Scientist: The target is a bacterial nuclear transport factor 2 family protein: MESHIKDLEEVRSLIQLYIDGANGDVGKLKQAFHPDARMMGHIGPMETYIPITDFFAMIEKQPGMAGPNYQTYVRSIDLAGDAGVAVLVETDYMGCDFVDYFSVAKVGGRWQITNKTYAHTGGQPPGA

The starting nanobody, numbered sequentially like the target, is: DVQLVESGGGLVQAGGSLRLSCAASGFTSDDLFEYWGRQAPGKGREWVSGIIGAVTSTAYASSVKGRFTISRDNAKNTLYLQMNNLKPEDTALYYCAKYEADGKFQYYWGQGTQVTVSS

Computed backbone of the complex, before any changes:
Amino acid sequence: MESHIKDLEEVRSLIQLYIDGANGDVGKLKQAFHPDARMMGHIGPMETYIPITDFFAMIEKQPGMAGPNYQTYVRSIDLAGDAGVAVLVETDYMGCDFVDYFSVAKVGGRWQITNKTYAHTGGQPPGA
Amino acid sequence: DVQLVESGGGLVQAGGSLRLSCAASGFTSDDLFEYWGRQAPGKGREWVSGIIGAVTSTAYASSVKGRFTISRDNAKNTLYLQMNNLKPEDTALYYCAKYEADGKFQYYWGQGTQVTVSS
Repeated sequence: MESHIKDLEEVRSLIQLYIDGANGDVGKLKQAFHPDARMMGHIGPMETYIPITDFFAMIEKQPGMAGPNYQTYVRSIDLAGDAGVAVLVETDYMGCDFVDYFSVAKVGGRWQITNKTYAHTGGQPPGA
Repeated sequence: DVQLVESGGGLVQAGGSLRLSCAASGFTSDDLFEYWGRQAPGKGREWVSGIIGAVTSTAYASSVKGRFTISRDNAKNTLYLQMNNLKPEDTALYYCAKYEADGKFQYYWGQGTQVTVSS
């Protein structure tokens, strides 16, 4: 019971590292992700399937992509033992709304994001 | 400050080719997402093709897949659309769009370049 609550708190903190990191702090992104992680999803009709290190490089070039109405909501964290899923809703990132599905695992005693799957749920650019 | 200028449109017979250009200036951030749209007479805007230049990811509307190719010249800050095997239904005003985060947080649009495909 107590260790499960601690795991939930740690994964929530991990998601906060992602939030801060995706808005220009590559050091926090590197703390949040397992180095072999990948991400897959769509921006409008554009499909991506890239190593997470490409996402780090993108953020390094273009920090500060959270818009003036950027908001986040952690919809769920579902853990079993040393593995789980976390779901983050975010709005007004690069003009887009997304839902992010994170796989997470405790690797070497530390929770890490092992993959990100995301959906483009609103905002620009689709439909212009 | 920011400006997008499309060029390369014109009149072409069906089966022909055109290459559109979109020259960008005044943008202060590298864009993650750039795209071409089009608007045919009496119709709404249609998304045609997009590119995420940082990771070379591209996508196309189903109506143009296999015929159109989007590309980018980073040195010239110019987006291209190579249009092959053109059809009368491709007739439209073609425009490009680019995101600017630097205090603006919005997409900018060019004025467009007309493409007319005769049958």

Colleague: All structures and outcomes here are model predictions, not experimental results.

Scientist: The first variant changes the binder's F to Y at position 33 in CDR1 and Y to R at position 99 in CDR3. Which binds more strongly, variant or start?

Colleague: The start, by prediction, so it remains our template. Its F33 rests against target M46 and P125, and its Y99 against target M94. Added polarity and charge may suit these nonpolar partners poorly, but the variant cannot be placed reliably.

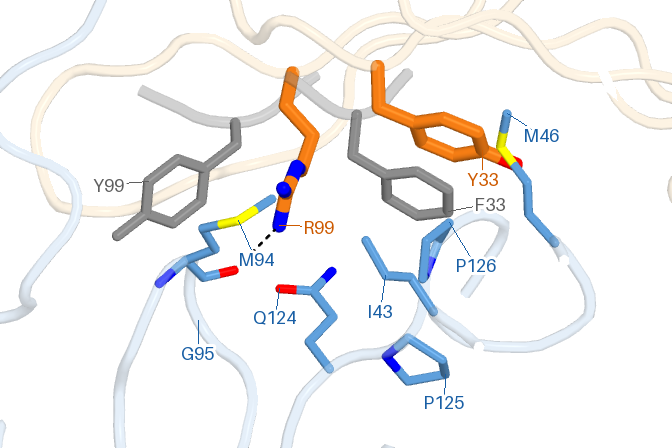
F to Y at position 33 and Y to R at position 99 near target M46, M94 and P125, with old side chains gray, new ones orange and target residues blue. In every panel, a dashed line is a polar contact in that particular model; the text goes by what most predictions agree on, which may be fewer bonds.

Scientist: Does pairing F to I at position 33 with F to W at position 105 in CDR3 help?

Colleague: No, predicted binding stays roughly level, and the template stands. Binder I33 touches target I43 and M46. Position 105 leaves target A66 through P68 for M65, M94 and G95. One backbone hydrogen bond appears and another disappears, so the changes may cancel.

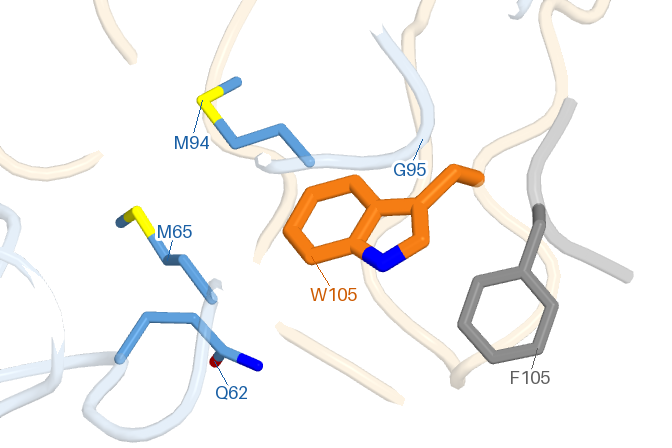
F to W at position 105 near target M65, M94 and G95, with the old binder overlaid on the new pose.

Scientist: Is binding lost with G to H at position 50 in CDR2?

Colleague: Yes, predicted binding falls sharply. The glycine only grazes target M46, and the variant has no dependable pose. There is probably no room for a ring.

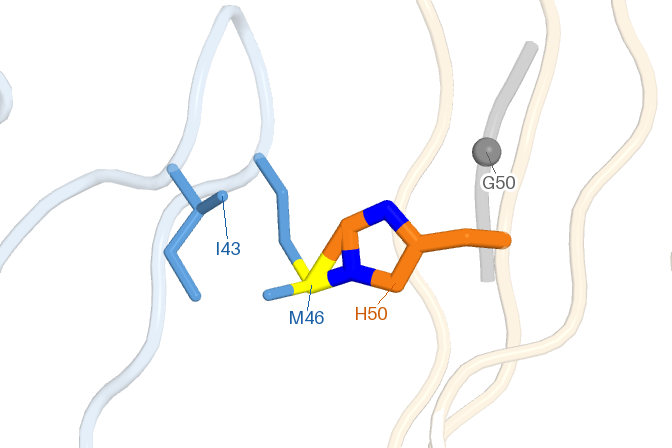
G to H at position 50 beside target I43 and M46.

Scientist: How does S to H at position 57 in CDR2, with F to W at position 105, rank?

Colleague: It is predicted stronger and becomes the template. Histidine keeps serine's hydrogen bond to the target's E47 backbone and adds packing against T48 and I50. Tryptophan, whose ring offers a donor that phenylalanine lacks, bonds to the target backbone at G64 and A66. Either substitution could contribute.

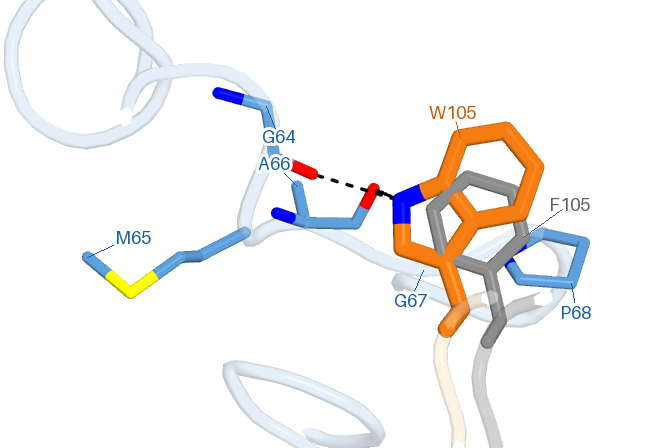
F to W at position 105 beside target G64 through P68.

Scientist: Does F to I at position 33, with I to L at position 52 in CDR2, make it stick better?

Colleague: Yes, modelled binding improves, and both carry forward. Position 33 keeps target I43 and M46 while exchanging P125 for P126. Position 52 keeps target M46 but releases M58. Binder Y35 also gains a hydrogen bond to target G127, so the reshaped hydrophobic pair may seat its neighbors better.

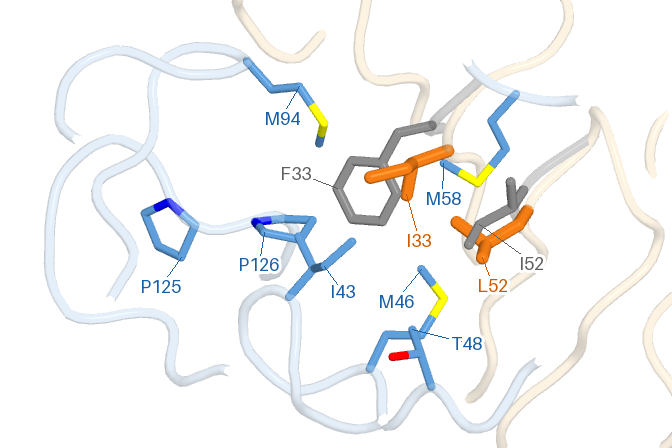
F to I at position 33 and I to L at position 52 near target I43, M46, M58 and P126.

Scientist: Does A to P at position 54 in CDR2 cost binding?

Colleague: No, it is predicted to be preserved, and the template stays. Proline retains alanine's contact with target M58 and reaches K61 on that helix, apparently without net benefit.

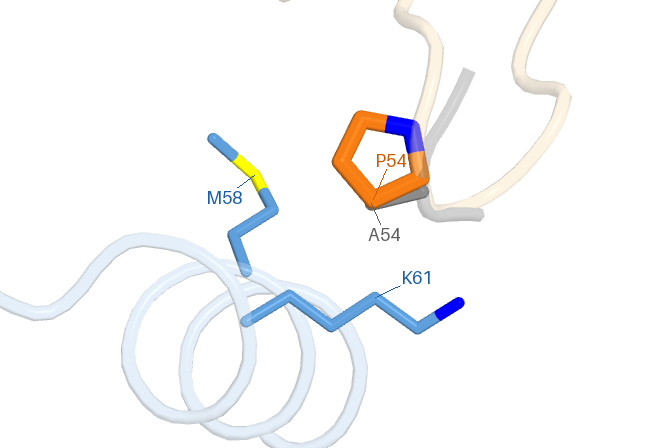
A to P at position 54 beside target M58 and K61.

Scientist: Which is stronger, the template or a variant with Y to S at position 35 in CDR1 and V to N at position 55 in CDR2?

Colleague: Neither; they are computed to be about equivalent, so we keep the template. Serine gives up tyrosine's packing on target P126 and bond to G127, while asparagine loses valine's contact with target D54. The contacts don't explain this tolerance.

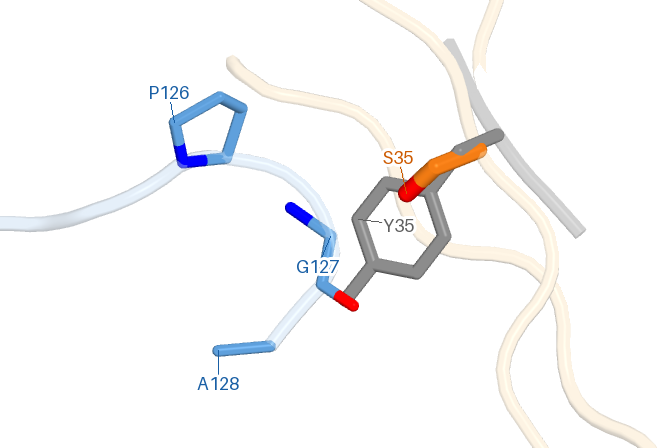
Y to S at position 35 near target P126, G127 and A128.

Scientist: Does Y to N at position 107 in CDR3 improve binding?

Colleague: Yes, in the prediction, and this becomes the template. Tyrosine lies against target P125 and P126 and bonds to the P125 backbone. Asparagine bonds to the backbones of both P125 and G127, suggesting that a compact amide suits this target tail better than a bulky ring.

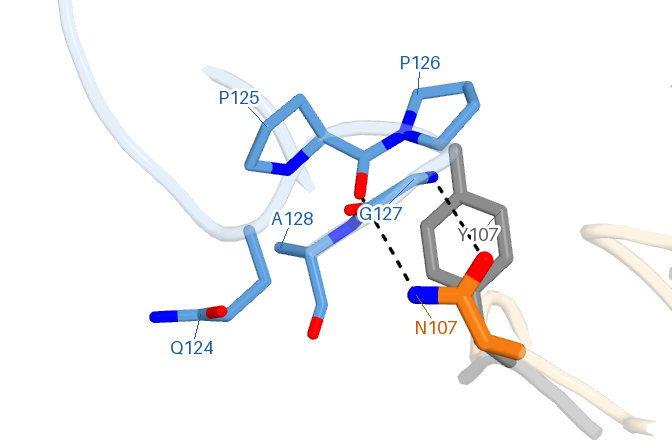
Y to N at position 107 beside target Q124 through A128.

Scientist: Is binding lost with D to E at position 30 and D to S at position 31 in CDR1, plus A to N at position 101 in CDR3?

Colleague: No, a gain is predicted, and all three join the template. Binder D30's salt bridge to target K61 goes, but binder E30 and S31 make backbone hydrogen bonds to target Q62. Binder N101 bonds to the target's P63 and G64 backbone. Positions 31 and 101 previously lacked stable contacts, so engaging this loop plausibly explains the joint gain.

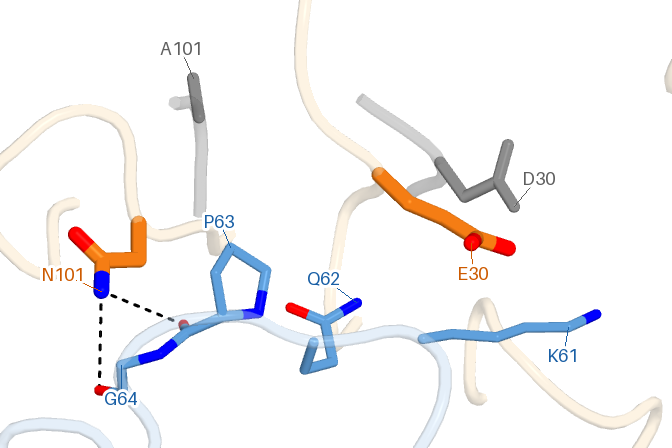
D to E at position 30 and A to N at position 101 along target K61 through G64.

Scientist: How do A to D at position 54, H to T at position 57 and N to D at position 107 compare with the template?

Colleague: The template is expected to bind more strongly. Binder D54 forms a salt bridge with target K61, and binder D107 bonds to target G127. However, threonine keeps only target I50, losing histidine's E47 bond and T48 packing. That loss, or the cost of stripping water from new charges, may outweigh the bridge.

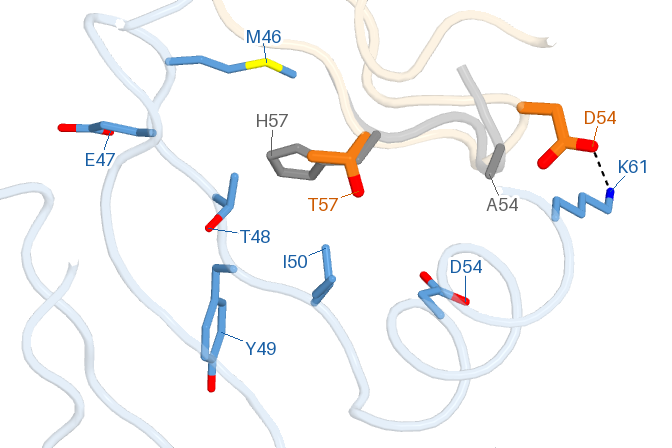
H to T at position 57 and A to D at position 54 near target E47, T48, I50 and K61.

Scientist: Do S to N at position 31, V to H at position 55 and N to K at position 101 tighten binding?

Colleague: No, predicted binding worsens. Position 31 loses its bond to target Q62, position 55 leaves target D54, and lysine bonds to target G64 but not P63. A looser hold on that loop is one likely cause.

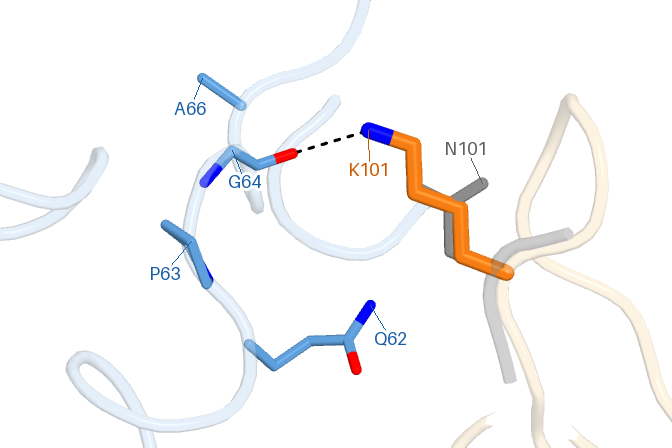
N to K at position 101 near target Q62, P63 and G64.

Scientist: Does binding suffer with G to V at position 53 in CDR2 and A to V at position 54?

Colleague: No, modelled binding holds, though neither is adopted. Position 53 has no lasting target contact either way, while position 54 extends from target M58 to A57 and K61.

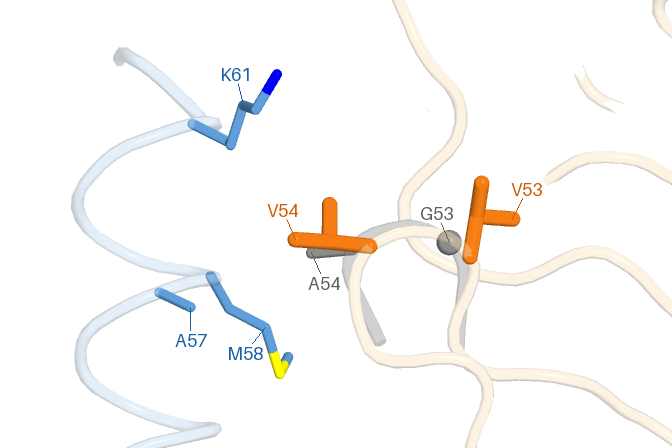
G to V at position 53 and A to V at position 54 near target A57, M58 and K61.

Scientist: And how does A to V at position 54 rank alone?

Colleague: About level with the template by prediction, so alanine stays. Valine trades target M58 for A57, K61 and Q62, while binder S31 loses its bond to Q62. Extra bulk here seems to buy nothing.

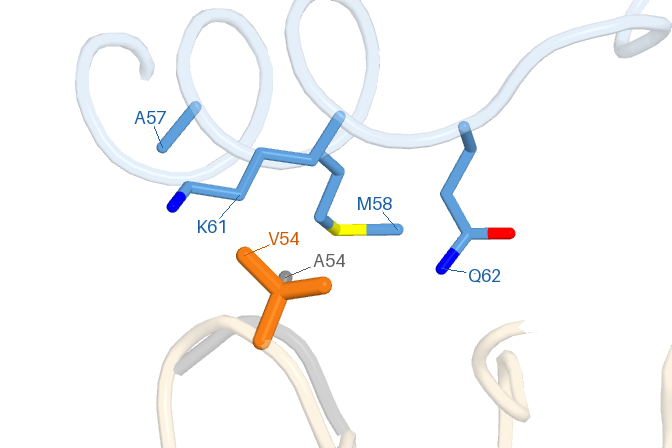
A to V at position 54 beside target A57, M58, K61 and Q62.

Scientist: Does it stick better with I to V at position 33, V to T at position 55 and W to T at position 105?

Colleague: No, computed binding weakens. Binder T55 adds target M58, but binder V33 no longer reaches target I43. Position 105 keeps target M94 and G95 while losing M65 and the G64 bond. The two smaller side chains probably fill their sites less well.

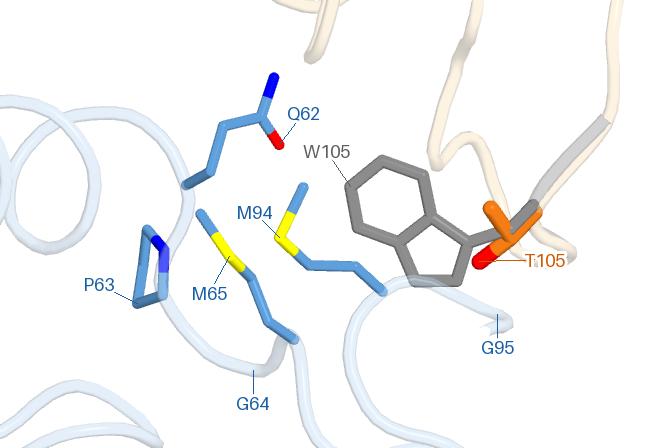
W to T at position 105 near target G64, M65, M94 and G95.

Scientist: Is binding lost with G to M at position 50 and A to M at position 59 in CDR2, plus N to G at position 101?

Colleague: Yes, the predicted decline is large. Binder M50 presses against target M46, position 59 shifts from target M46 to E47, and glycine replaces the bonds to target P63 and G64 with one to Q62. Crowding at position 50 would fit the earlier histidine result, though this variant doesn't isolate it.

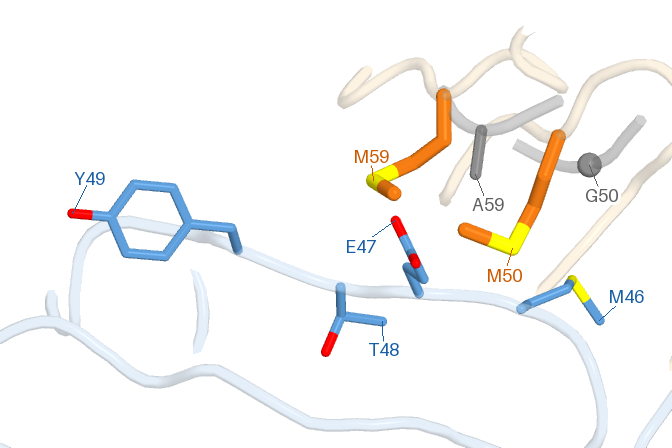
G to M at position 50 and A to M at position 59 near target M46 through Y49.

Scientist: Which design is best overall?

Colleague: The template carrying E30, S31, I33, L52, H57, N101, W105 and N107, predicted to bind far better than the start: DVQLVESGGGLVQAGGSLRLSCAASGFTSESLIEYWGRQAPGKGREWVSGILGAVTHTAYASSVKGRFTISRDNAKNTLYLQMNNLKPEDTALYYCAKYENDGKWQNYWGQGTQVTVSS

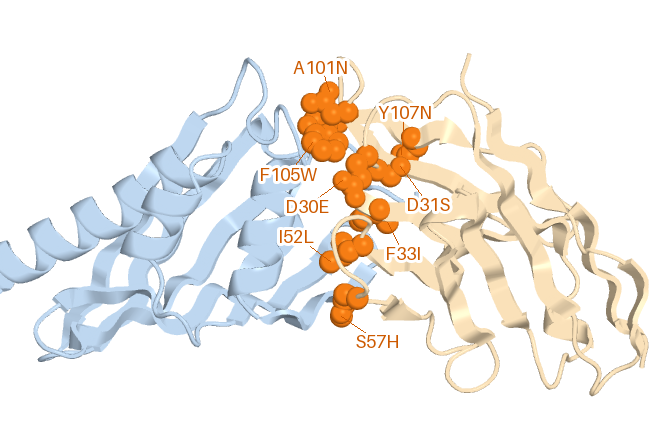
The final complex, with the target pale blue, the binder pale orange and side chains that differ from the start as orange spheres.

Scientist: What does this target want from a binder?

Colleague: The predictions favor aliphatic side chains at binder positions 33 and 52 around target M46, and rings that both pack and hydrogen bond at binder H57 and W105. They also favor hydrogen bonds from binder positions 30, 31 and 101 to the target's Q62 to G64 loop. Asparagine is preferred to tyrosine at position 107, although its bonds to the target's tail fade in the final model.

Binder positions 35, 53, 54 and 55 tolerate some changes without predicted gain. The predictions argue most strongly against enlarging binder G50. Less certainly, since these substitutions come in groups, they discourage shrinking binder I33, H57 or W105, replacing N101, or pairing tyrosine at 33 with arginine at 99.